The target was phosphopantetheine adenylyltransferase from Spirochaetota.

Target sequence: MPTALYPGSFDPITMGHIDIIRRASQIFDDLVIGVIHNPNKKSLFSLEKRKEMVREFLKDDKINAKVVSFEGLLVNFVKENKIKVIIRGLRATTDFEYELTLSLMNKELYPEQETIFLMASSQYSFVSSNLMKEVFNYNGDISKYVPPKVLEEMKKLKQ

Starting minibinder: GSDDDAREIARLRRQADRLLAAGFRVFRRLERSGRSPERVLRLEARAFVRFAPRIPNVYARLRRVERRRRR

Every structure and binding outcome here was predicted from models of the complex, and none was measured.

The first variant combined two binder substitutions, L20I in helix 1 and F48I in helix 2. L20 had rested against target S122, while F48 sat among target F126, L131, M132, V135 and Y145. With both introduced, we saw far looser predicted binding. The binder could not be placed reliably, but losing the large ring from so hydrophobic a pocket was a plausible cause.

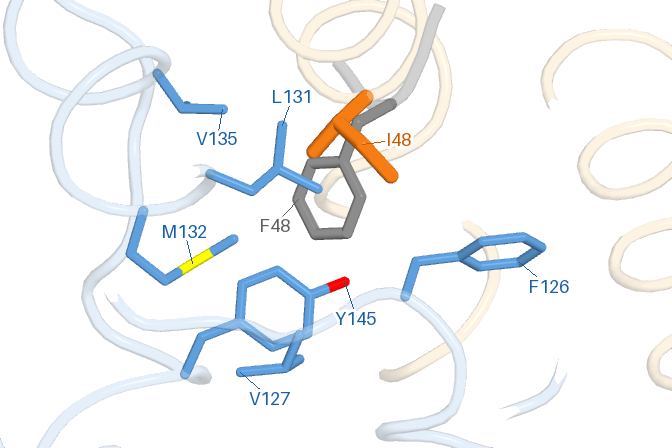
F48I is shown with the old side chain in gray, the new one in orange, and target residues including F126, L131 and Y145 in blue. The close-ups each come from a single predicted structure, whose polar contacts are dashed; a bond that most other predictions lack is treated as absent in the text.

F27Q replaced a helix 1 ring that touched target T93, F126 and L131. It likely disfavored complex formation, and strongly. No dependable pose emerged, though a polar amide presumably suited those nonpolar neighbors poorly. The starting design remained the parent sequence.

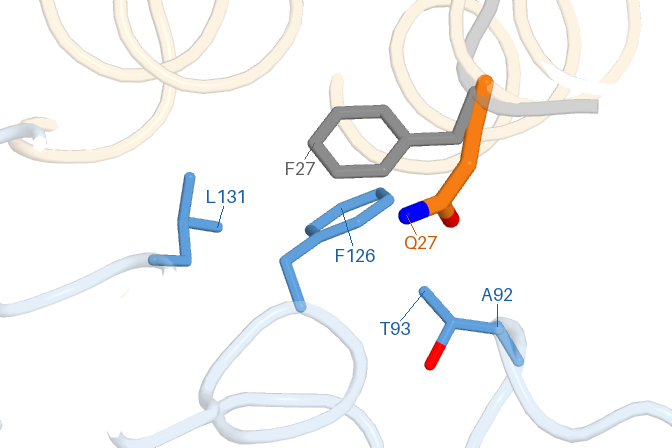
F27Q is shown beside target A92, T93, F126 and L131.

E44Q and V49I altered helix 2 residues that only grazed target L131 and V135, respectively. The pair was evaluated for its effect on binding, and the computed call was favorable, making this the parent sequence. Q44 remained peripheral, whereas I49 settled against target V135 and G140, and several other contacts shifted. The extra carbon may have filled a gap, although neither substitution was tested alone.

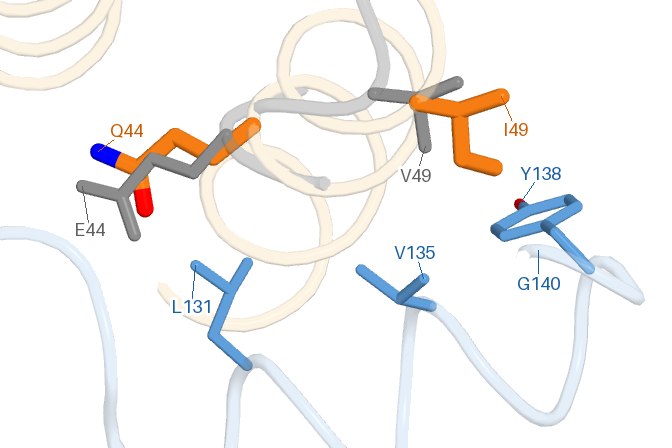
V49I and E44Q appear with target L131, V135, Y138 and G140.

Next came F27K and R42K. F27 had contacted target F126 and L131, and R42, in helix 2, target E134 and Y138. Next to the parent sequence, this variant was predicted to bind far worse. On the target, K27 reached only T93 and K42 only E134, and binder F51 also lost target F126. Trading a ring for a charge beside hydrophobic residues was the likelier problem, echoing F27Q.

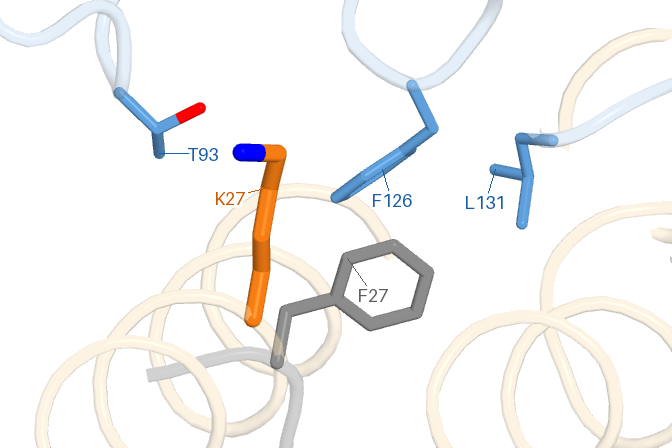
F27K is shown beside target T93, F126 and L131.

Y59F removed the hydroxyl from a helix 2 residue lying against target Q123. In terms of predicted binding, it was neither a gain nor a loss, and it was not kept. F59 touched both target S122 and Q123, while binder I55 lost target F126. The hydroxyl appeared dispensable.

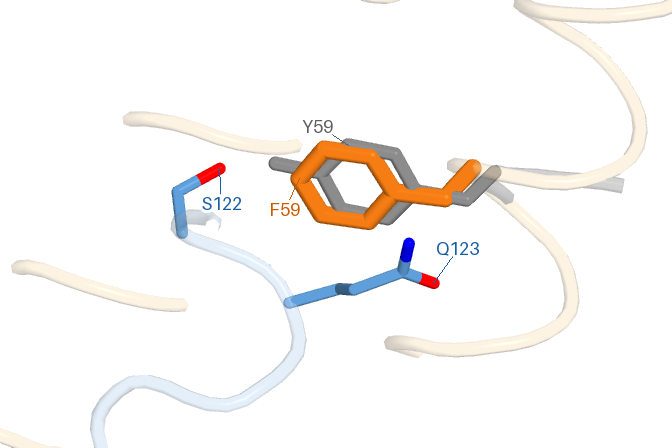
Y59F appears with target S122 and Q123.

I55M changed a helix 2 residue that leaned on target Q123 and F126. Once it was introduced, we saw looser binding in the model. M55 made no lasting target contact, perhaps because flexible methionine held its place less well than branched isoleucine.

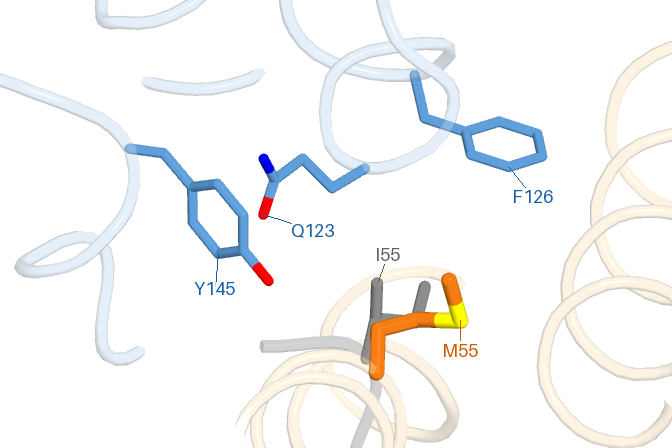
I55M is shown near target Q123, F126 and Y145.

R42E and R46K replaced two helix 2 arginines. Both had touched target Y138, with R46 hydrogen-bonding to it and R42 also reaching target E134. The pair likely left complex formation about the same and was not carried forward. Both new residues still touched target Y138, and E42 now supplied the hydrogen bond, which may have evened the exchange.

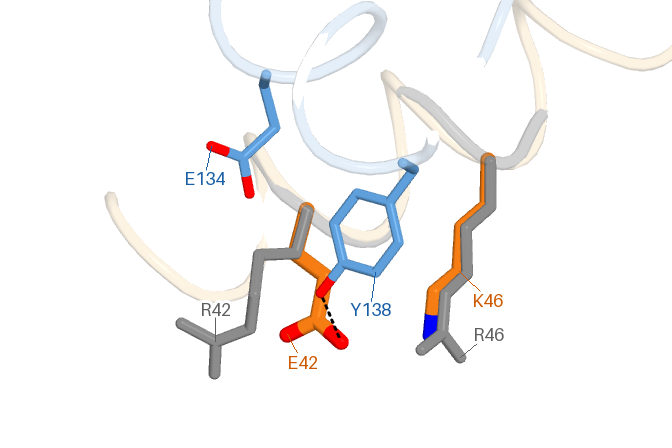
R42E and R46K appear with target E134 and Y138.

L41Y and I49M came together in helix 2, where L41 had nestled against target N130, L131 and E134, and I49 against target V135 and G140. The computed verdict on binding was strongly unfavorable. There was no trustworthy pose to inspect. Tyrosine may have been too bulky, or methionine may have fitted less snugly.

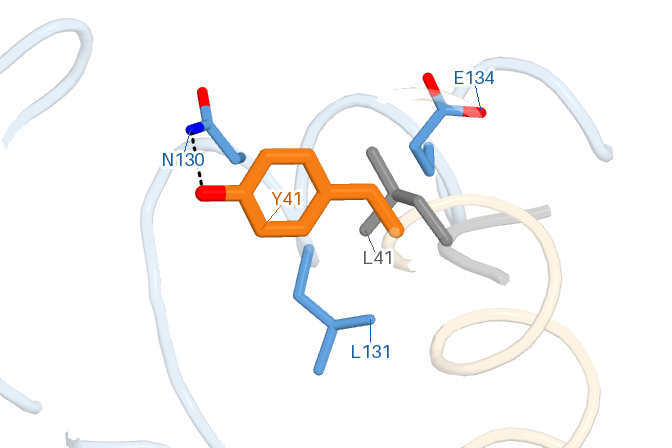
L41Y is shown beside target N130, L131 and E134.

Another variant paired F24L with Y59F. F24, in helix 1, had touched target A92, T93, S125 and F126, and Y59 target Q123. Compared with the parent sequence, it was predicted to bind better, and both substitutions were kept. L24 lay against target A92 and F126, F59 added target S122, and binder R28 gained a hydrogen bond to the backbone of target A92. Since Y59F alone had been neutral, F24L probably made the difference, perhaps by letting the helix settle closer to that target loop.

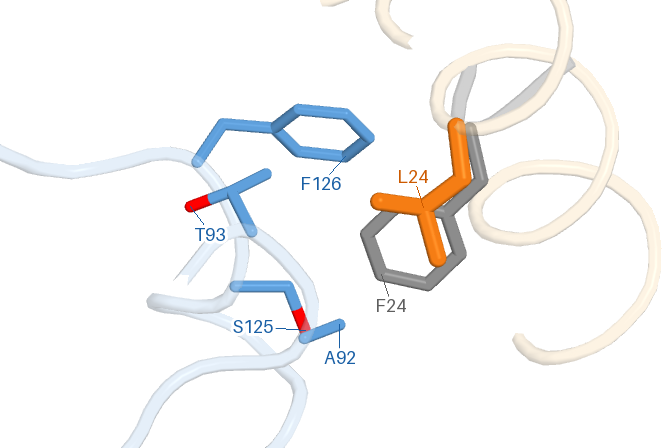
F24L appears with target A92, T93, S125 and F126.

P56D replaced a helix 2 proline that rested on target K144 and Y145. For predicted binding, it was an improvement, and it joined the parent sequence. D56 kept both contacts and added a hydrogen bond to target Y145, although binder I55 eased away from target F126. That bond, and a negative charge near the target lysine, plausibly explained the gain.

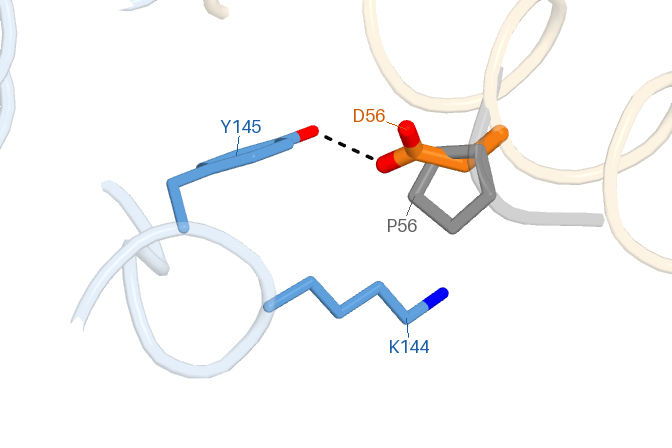
P56D is shown beside target K144 and Y145.

D4A in helix 1 and N57D in helix 2 changed residues with no persistent target contact. With these in place, we saw essentially steady predicted binding, and the parent sequence stood. Neither new residue engaged the target, which probably explained the indifference.

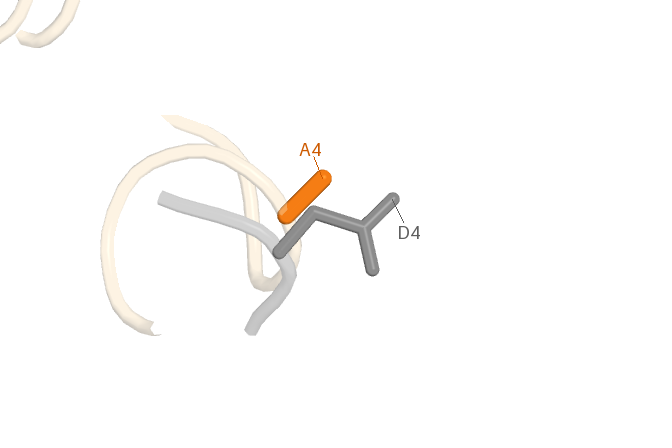
D4A is shown with no target residue near enough to draw.

F27I exchanged the ring lying against target F126 and L131 for a smaller, branched side chain. It likely disfavored complex formation. I27 retained target F126 but not L131, and binder R42 lost target E134. Hydrophobicity alone seemed insufficient here, as only phenylalanine had spanned both of those nonpolar target residues.

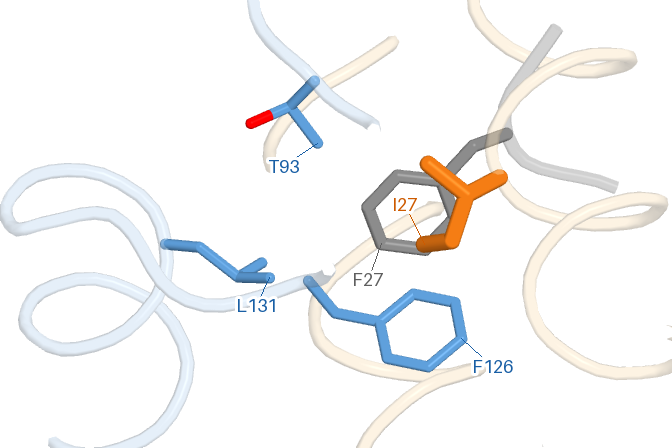
F27I appears with target T93, F126 and L131.

L20V shortened a helix 1 residue touching target S122 and F126. Its modeled effect on binding was judged neutral, and leucine stayed. V20 held only target F126, suggesting that the serine contact mattered little. This tolerance also pointed to F48I as the likelier source of trouble in the first variant.

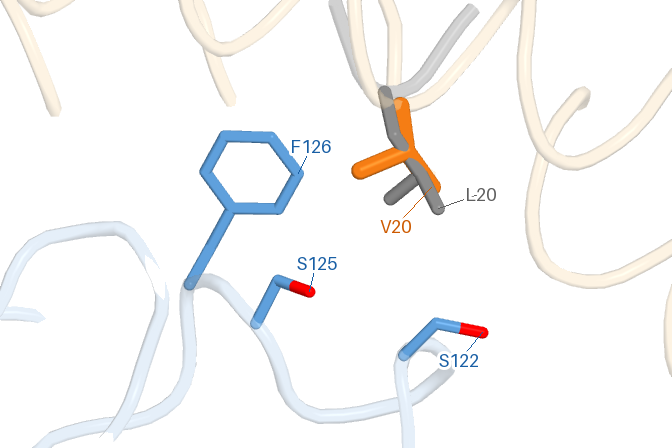
L20V is shown near target S122, S125 and F126.

F51L and F59M removed two rings from helix 2. F51 had touched target F126, and F59 target S122 and Q123. Set against the parent sequence, the variant was expected to bind worse. L51 kept its contact, but M59 merely brushed target Q123, while binder R42 and D56 lost their packing against target E134 and Y145, respectively. The contacts hinted at position 59, though the two effects could not be separated.

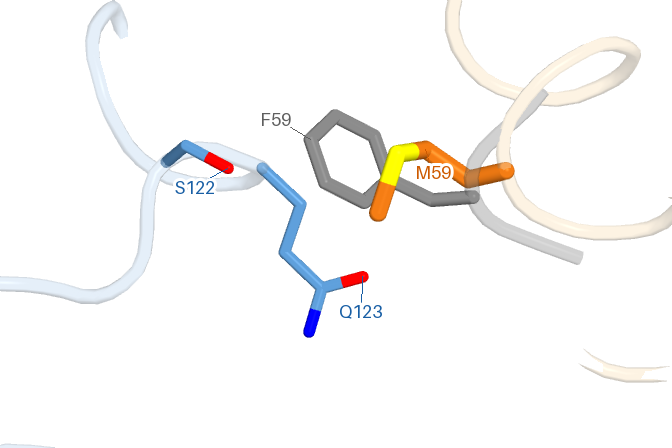
F59M appears with target S122 and Q123.

L41A was then combined with I55L. L41 had bridged target N130, L131 and E134, whereas I55 by now only skimmed target F126. In terms of predicted binding, this was a step backward. A41 reached only target E134, binder R42 lost that same residue, and L55 found no stable partner. Alanine was probably too short to cover the leucine's patch, though I55L may have contributed.

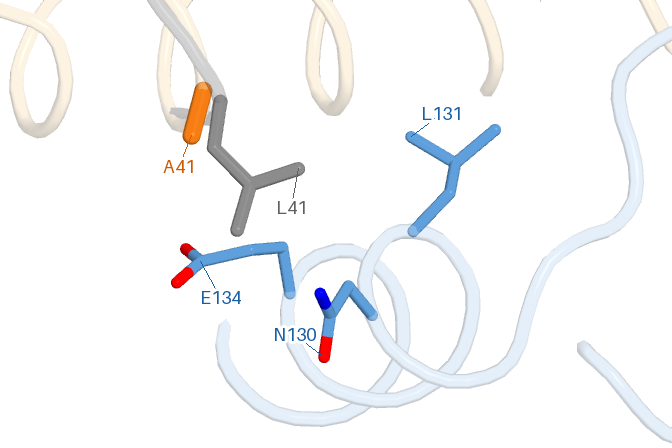
L41A is shown beside target N130, L131 and E134.

L24F and L41N replaced two leucines, the first touching target A92, T93 and F126, the second target N130, L131 and E134. With both introduced, we saw much looser predicted binding. F24 traded target T93 for S125. N41 hydrogen-bonded to the backbone of target N130 but lost target L131. The new bond apparently could not offset losing that hydrophobic contact while also undoing F24L.

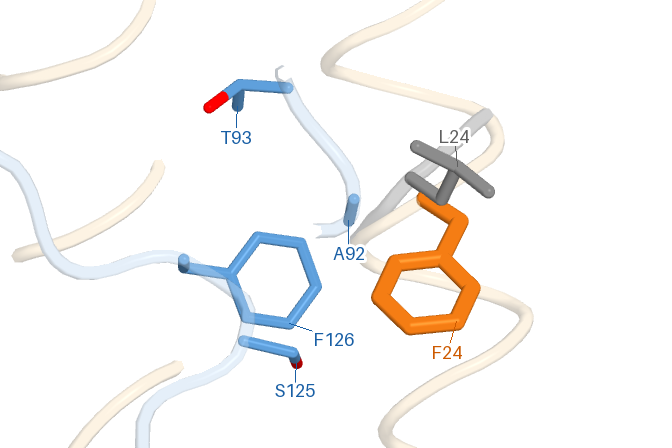
L24F appears with target A92, T93, S125 and F126.

The best design overall carried F24L, E44Q, V49I, P56D and Y59F. Its interface was modeled with confidence, and it was predicted to bind far better than the start.

Final sequence: GSDDDAREIARLRRQADRLLAAGLRVFRRLERSGRSPERVLRLQARAFIRFAPRIDNVFARLRRVERRRRR

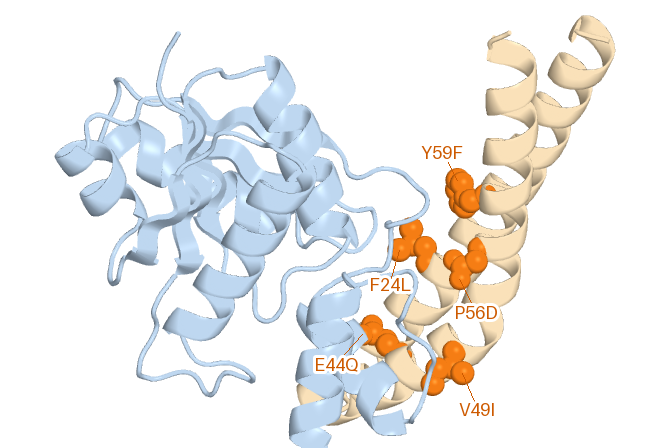
The whole final complex is shown with the target in pale blue, the binder in pale orange, and side chains that differ from the start as orange spheres.

So what did this target want? The predictions favored a hydrophobic binder face covering target F126, L131 and V135. At its center were phenylalanines at binder positions 27 and 48, supported by leucine at 41 and isoleucine at 49. Leucine appeared preferable to phenylalanine at 24, and the rings at 51 and 59 were best retained, with no need for a hydroxyl at 59. Around that core, the models favored binder D56 beside target K144 and Y145, and the best design also had hydrogen bonds from binder R28 to the backbone of target A92 and from binder R63 to target Q123.

Binder positions 4, 20, 42, 46 and 57 tolerated at least some change. The predictions argued against polar, charged or smaller side chains at 27 and against methionine at 55. Less certainly, because those substitutions came in pairs, they also argued against removing the ring at 48 or making position 41 much smaller, bulkier or polar.